# Substitutions in a nanobody against a Flavobacteriales protein

Target, a carboxypeptidase regulatory-like domain-containing protein from a Flavobacteriales bacterium (possibly just one domain of it): MKKYVTGALVMGVLFSACEKEPGVGGKAEIRGHVYTVEYDDFTEQPTGVAYYTPEHRVYIVYGDNDHFDDDTRTGPDGEFRFSWLRKGSYRVFTYSECHPDSCDSGVKEVRFSVEIEDRKEVRELPDLVIENW

Starting nanobody (VHH): QVQLQESGGGLVQAGGSLRLSCAASGTTRRIIYGGWYRQAPGKEREFVATITIGGSTNYADSVKGRFTISRDNAKNTVYLQMNSLKPEDTAVYYCAVEDLVGGPSEYWGQGTQVTVSS

Residues are numbered sequentially along each chain, not by an antibody scheme. All structures and outcomes here were predicted by a model, and none came from an experiment.

The site on the target lay mostly on strands. It offered aromatic rings (Tyr59, Tyr95 and, in a loop, Phe68), the hydrophobic Val107, and charged side chains including Glu55, Arg57, Asp71, Arg73 and Glu97. The starting binder met the aromatic and hydrophobic residues with CDR1 and CDR2, while CDR3 faced charged ones. Each design was made from, and compared with, the parent sequence, meaning the best one so far.

## Design 1: T50W/T52V

In the binder's CDR2, Thr50 grazed the target's Phe68, while Thr52 lay against Tyr59, Phe68 and Tyr95 and hydrogen-bonded to Tyr95. Through T50W/T52V, predicted affinity fell, and the parent sequence was kept. The complex could not be modelled reliably. Valine lacks threonine's hydroxyl and tryptophan adds much bulk, so either could have been responsible.

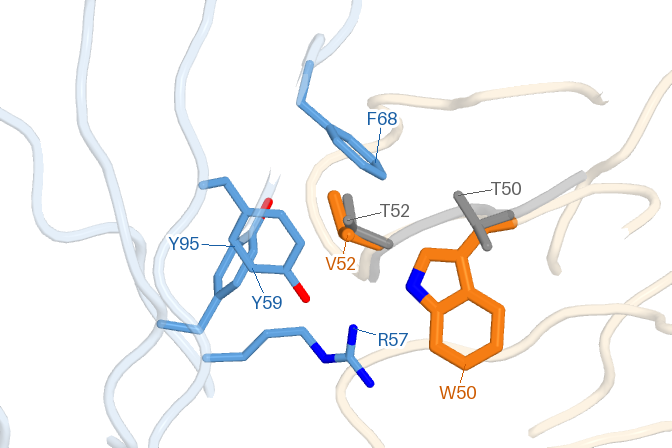
T50W/T52V near target Arg57, Tyr59, Phe68 and Tyr95, with old side chains gray, new ones orange and target residues blue. The close-ups each come from a single predicted structure, whose polar contacts are dashed; a bond that most other predictions lack is treated as absent in the text.

## Design 2: Y33R

The binder's Tyr33, in CDR1, rested on the target's Arg57 and Tyr59. In the presence of Y33R, predicted binding was greatly diminished, and the substitution was dropped. No dependable pose emerged. Perhaps, in this sequence, nothing made up for losing the ring and placing a positive charge near Arg57.

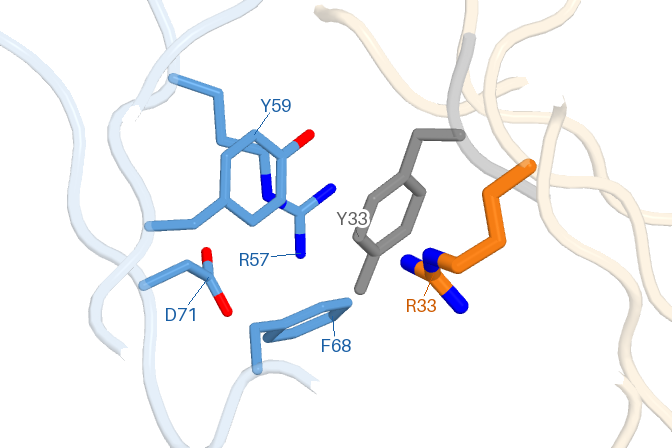
Y33R with target Arg57, Tyr59, Phe68 and Asp71.

## Design 3: R30Q/L100M

Arg30 in CDR1 only brushed the target's Val107, and Leu100 in CDR3 lay against its Glu97. With R30Q/L100M made, the binder was predicted to bind better, and this became the parent sequence.

Gln30 skimmed the target's Ser105, and Met100 had no lasting contact. The gains were next door: binder Val101 met Ser96 and Glu97, and the backbone of Gly102 hydrogen-bonded to His56. CDR3 may have settled more favorably, although neither substitution could be credited alone.

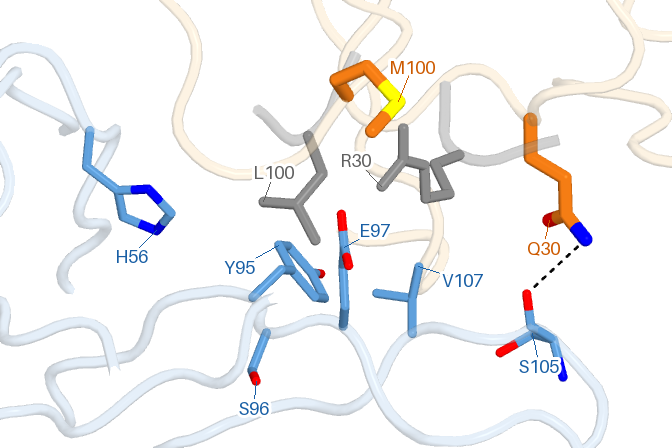
R30Q/L100M with target His56, Tyr95, Ser96, Glu97, Ser105 and Val107.

## Design 4: T50V

The binder's Thr50 was still at the fringe of the target's Phe68. Introduced alone, T50V was a predicted improvement for binding and was carried forward.

Val50 now sat against Phe68. Valine has threonine's shape with a methyl in place of the hydroxyl, which probably suited the ring better. The pose also shifted: Met100 reached the target's Glu97 and Val107, while Val101 left Ser96 and Gly102 lost its bond to His56.

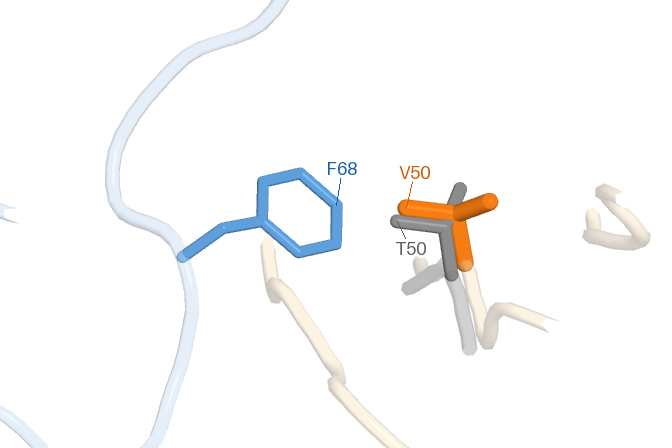
T50V beside target Phe68.

## Design 5: Y33R/P104G

Binder Tyr33 lay on the target's Arg57 and Tyr59 and now hydrogen-bonded to Asp71, while Pro104 in CDR3 rested on Glu55. With Y33R/P104G present, the binder's modelled hold loosened sharply, and neither substitution was kept.

In a shifted pose, Arg33 lay against Phe68 and the Gly104 backbone bonded to Arg73. Despite some gains elsewhere, binder Val50 and Thr52 both left Phe68, and Thr52 also left Tyr59. Pulling CDR2 off these rings was a plausible cause of the decline.

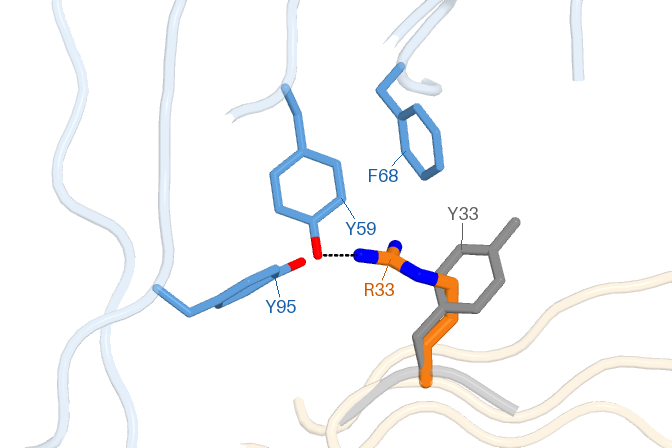
Y33R with target Tyr59, Phe68 and Tyr95, the old binder laid onto the new pose.

## Design 6: I32L/T57A

Ile32 in CDR1 leaned on the target's Tyr95, and Thr57 in CDR2 lightly touched His67 and Phe68. Under I32L/T57A, computed affinity fell steeply, so the parent sequence stood.

The pose moved, yet Leu32 and Ala57 had the same partners as before, leaving the loss unexplained by contacts. Both substitutions removed a β-branched side chain, which may have helped shape the loops.

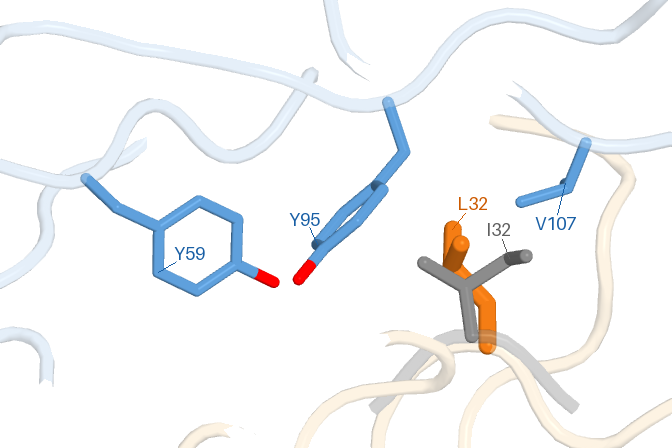
I32L with target Tyr59, Tyr95 and Val107.

## Design 7: V50F/E106Y

Binder Val50 touched the target's Phe68, and Glu106 in CDR3 formed a salt bridge with Arg73. In the presence of V50F/E106Y, predicted binding appeared about the same, and the parent sequence was retained.

Phe50 spread across Arg57, Tyr59 and Phe68, while Tyr106 lay against Glu55 and Arg73 and bonded to the Glu55 backbone. As the pose shifted, however, binder Ile32 lost Tyr95, and Tyr33 lost Arg57 and Tyr59. The new rings seemed to trade one set of contacts for another.

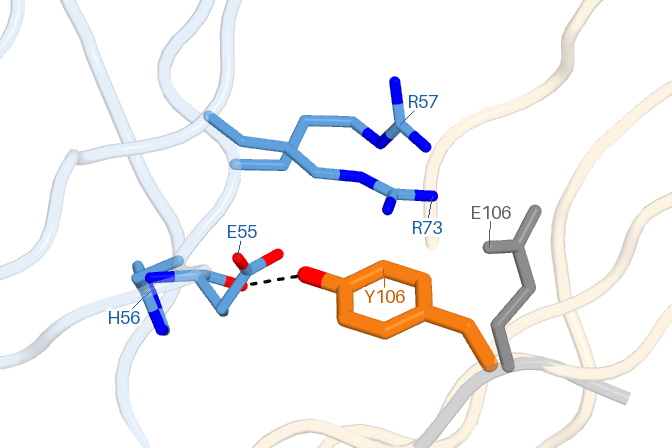
E106Y with target Glu55, His56, Arg57 and Arg73.

## Design 8: Y33R/Y59V

Binder Tyr33 contacted the target's Arg57, Tyr59 and Asp71. The binder's own Tyr59, in CDR2, had no stable target contact. Once Y33R/Y59V was made, the binder was expected to bind better, and this became the parent sequence.

Arg33 formed a salt bridge with Asp71, hydrogen-bonded to target Tyr59 and lay against Arg57 despite their like charges. Val59 stayed out of contact. The pose shifted, binder Asn58 gained a bond to the Phe68 backbone, and Met100 left Val107.

Because Y33R had fared badly in two earlier designs, its value apparently depended on context. Y59V, perhaps with the inherited substitutions, may have allowed a pose in which arginine could reach Asp71.

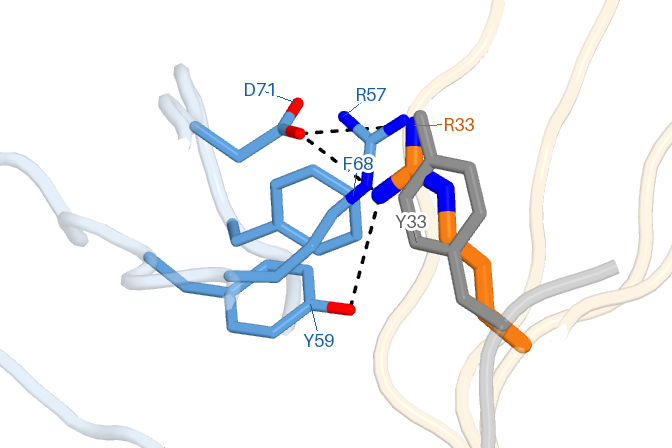
Y33R with target Arg57, Tyr59, Phe68 and Asp71.

## Design 9: N58G

Asn58 in CDR2 lay against the target's Phe68 and hydrogen-bonded to the backbone of Phe68 and Asp69. Introduced into this binder, N58G was a large predicted setback and was discarded. Gly58 kept only a glancing contact with Phe68, suggesting that the asparagine side chain had fastened CDR2 to this stretch of target backbone.

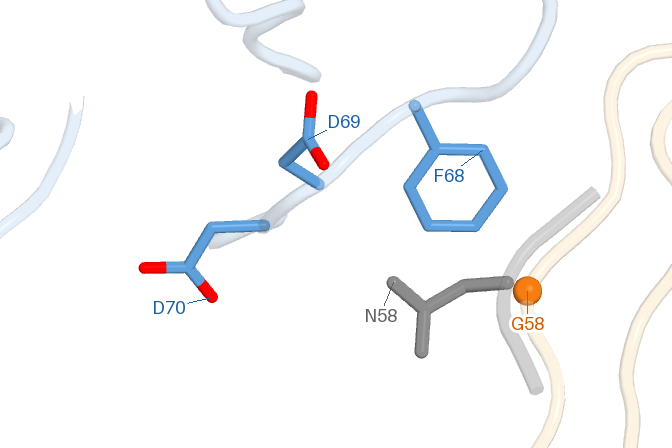
N58G with target Phe68, Asp69 and Asp70.

## Design 10: R33W

Binder Arg33 engaged the target's Arg57, Tyr59 and Asp71. With R33W present, the predicted hold loosened greatly, and arginine stayed.

Trp33 touched only Arg57, and a new salt bridge from binder Glu106 to Arg57 did not compensate. Tyrosine and arginine had each been able to bond with Asp71, so tryptophan's failure to do so was a likely cost.

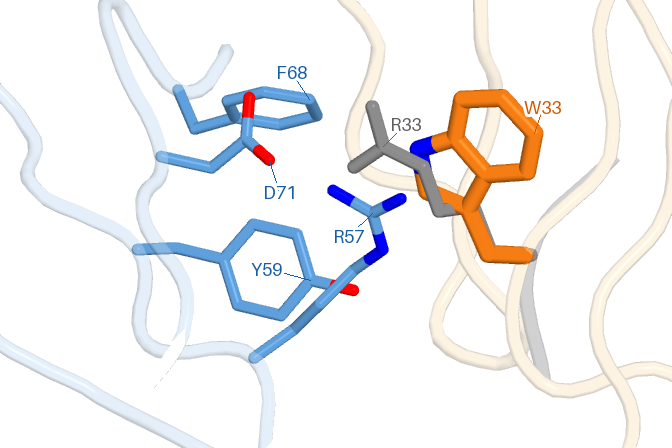
R33W with target Arg57, Tyr59, Phe68 and Asp71.

## Design 11: R29I

Arg29 in CDR1 had no persistent contact with the target. Through R29I, predicted affinity nevertheless dropped sharply, and the substitution was rejected. The binder could not be placed with confidence, and no lost contact at this position accounted for that.

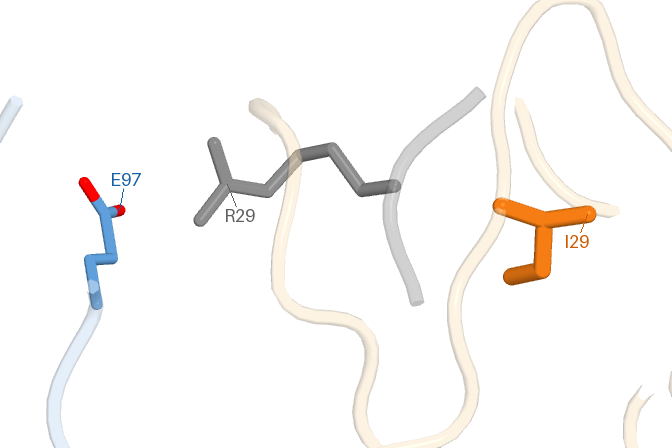
R29I near target Glu97, the variant laid onto the earlier design's pose.

## Design 12: E98R/P104T

In CDR3, Glu98 formed salt bridges with the target's Arg57 and Arg73, and Pro104 rested on Glu55. In the presence of E98R/P104T, modelled binding was much diminished, leaving the parent sequence in place.

No trustworthy pose was found. Reversing a charge beside those arginines probably turned attraction into repulsion, though losing the rigid proline may also have contributed.

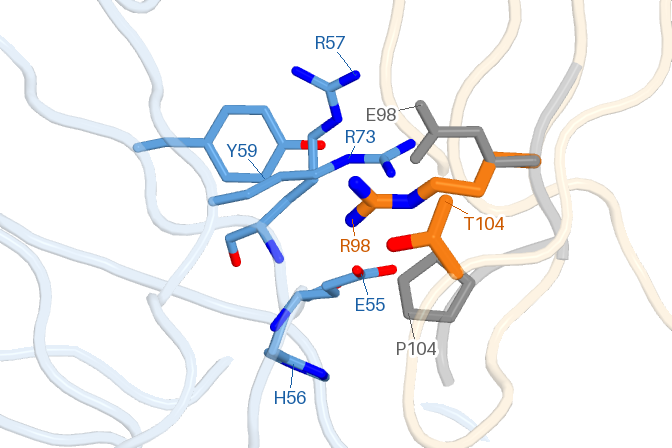
E98R/P104T with target Glu55, His56, Arg57, Tyr59 and Arg73, the variant laid onto the earlier design's pose.

## Design 13: R29S

Binder Arg29, which lacked a regular target partner, was this time replaced by a small polar residue. With R29S made, the binder was predicted to bind far worse, and Arg29 was kept.

Ser29 found no partner either, but the pose shifted and binder Pro104 left Glu55. Since isoleucine and serine both did poorly, arginine may have acted indirectly, through loop shape or long-range attraction to the target's acidic residues.

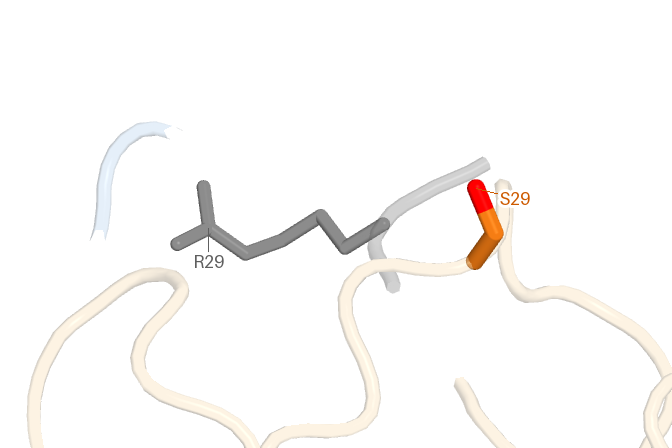
R29S, with the old binder laid onto the new pose and no target residue close enough to draw.

## Design 14: M100H

Met100 in CDR3 now lay against the target's Ser96. M100H was a roughly neutral change for predicted binding and was not adopted. His100 made no consistent contact, binder Ile32 lost Val107, and Pro104 lost Glu55. The indifference suggested that position 100 carried little of the interface.

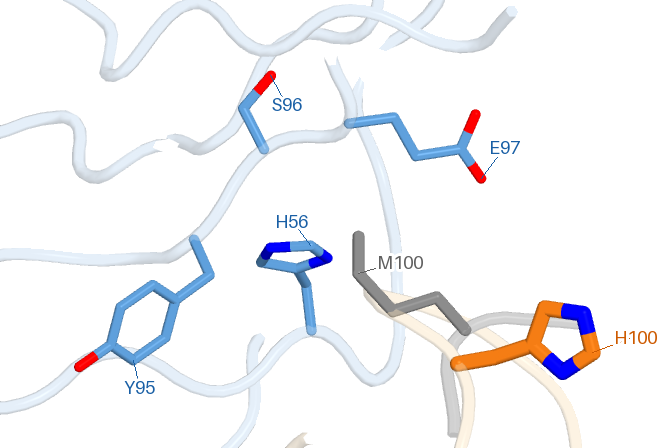
M100H with target His56, Tyr95, Ser96 and Glu97.

## Design 15: R33E/I53M

Binder Arg33 paired with the target's Asp71 and bonded to Tyr59, close to Arg57. Ile53 in CDR2 covered Tyr95 and Val107. With R33E/I53M present, the expected hold weakened markedly, and the parent sequence remained.

Glu33 formed a salt bridge with Arg57 but gave up Asp71 and Tyr59, while Met53 kept only Val107. Binder Met100 gained Val107 as Ile32 lost it. Relieving the like-charge pairing apparently did not repay these losses, though the two substitutions could not be separated.

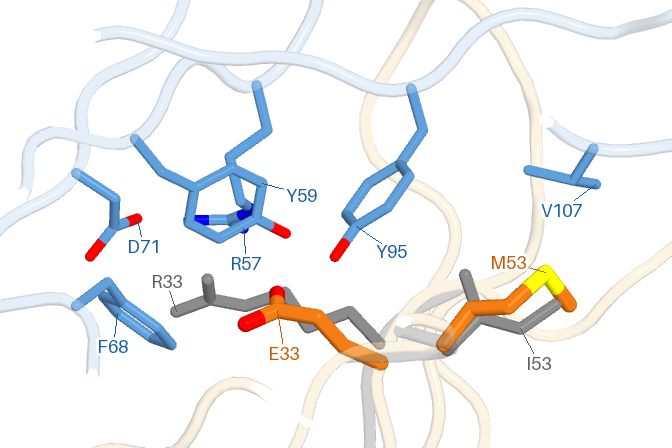
R33E/I53M with target Arg57, Tyr59, Phe68, Asp71, Tyr95 and Val107.

## Design 16: T52H

Binder Thr52 nestled among the target's Tyr59, Phe68 and Tyr95, hydrogen-bonding to Tyr95. Through T52H, computed affinity fell a long way, and threonine stayed. The model gave no convincing pose. Histidine was probably unable to reproduce threonine's close fit and hydrogen bond among these rings.

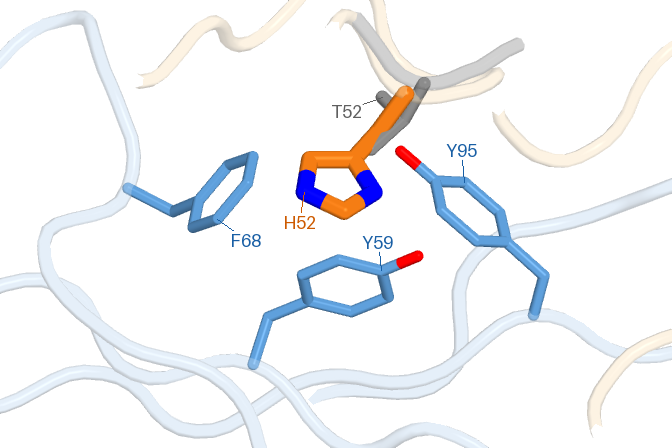
T52H with target Tyr59, Phe68 and Tyr95, the variant laid onto the earlier design's pose.

## Design 17: N58L/E106Y

Binder Asn58 bonded to the backbone of the target's Phe68 and Asp69, while Glu106 by now only grazed Arg73. In the presence of N58L/E106Y, predicted binding was strongly diminished, and the pair was dropped.

In a shifted pose, Leu58 met His67 and Tyr106 brushed Phe68. Binder Ile32 lost Val107, and Glu98 lost its salt bridge to Arg73. Leucine, like glycine, lacks asparagine's amide, making position 58 the likelier cause, although E106Y was never tried alone.

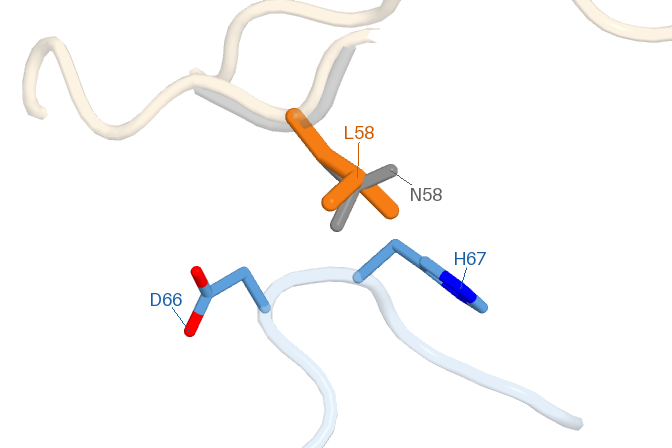
N58L with target Asp66 and His67, the old binder laid onto the new pose.

## The best design

Design 8 was the best overall, carrying R30Q/Y33R/T50V/Y59V/L100M relative to the start. It was predicted to bind far better than the starting nanobody, with a confidently modelled interface.

Final sequence: QVQLQESGGGLVQAGGSLRLSCAASGTTRQIIRGGWYRQAPGKEREFVAVITIGGSTNVADSVKGRFTISRDNAKNTVYLQMNSLKPEDTAVYYCAVEDMVGGPSEYWGQGTQVTVSS

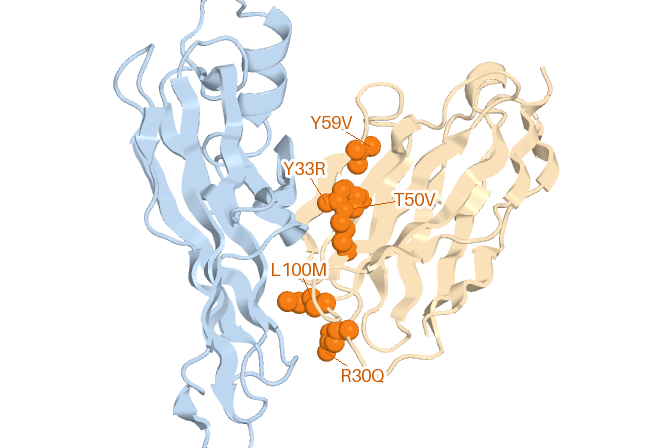
The final complex, with the target pale blue, the binder pale orange and side chains that differ from the start as orange spheres.

## What this target wants from a binder

The predictions favored compact side chains against the target's aromatic and hydrophobic patch: Val50 on Phe68, Thr52 among the rings with a hydrogen bond to Tyr95, and Ile32 and Ile53 over Tyr95 and Val107. Beside these, they favored the amide of binder Asn58, which bonded to the backbone of target Phe68 and Asp69.

In the charged region, they favored an acid at binder position 98, facing the target's Arg57 and Arg73, and a side chain at 33 able to bond with Asp71. Arginine served there, but only in the sequence that also carried Y59V. Position 100 looked tolerant.

The predictions argued against replacing binder Thr52, stripping the amide from 58, putting tryptophan at 33, or removing Arg29 despite its lack of direct contact. Reversing the charge at 33 or 98 and replacing Pro104 also looked unfavorable, though each was tried only alongside another substitution.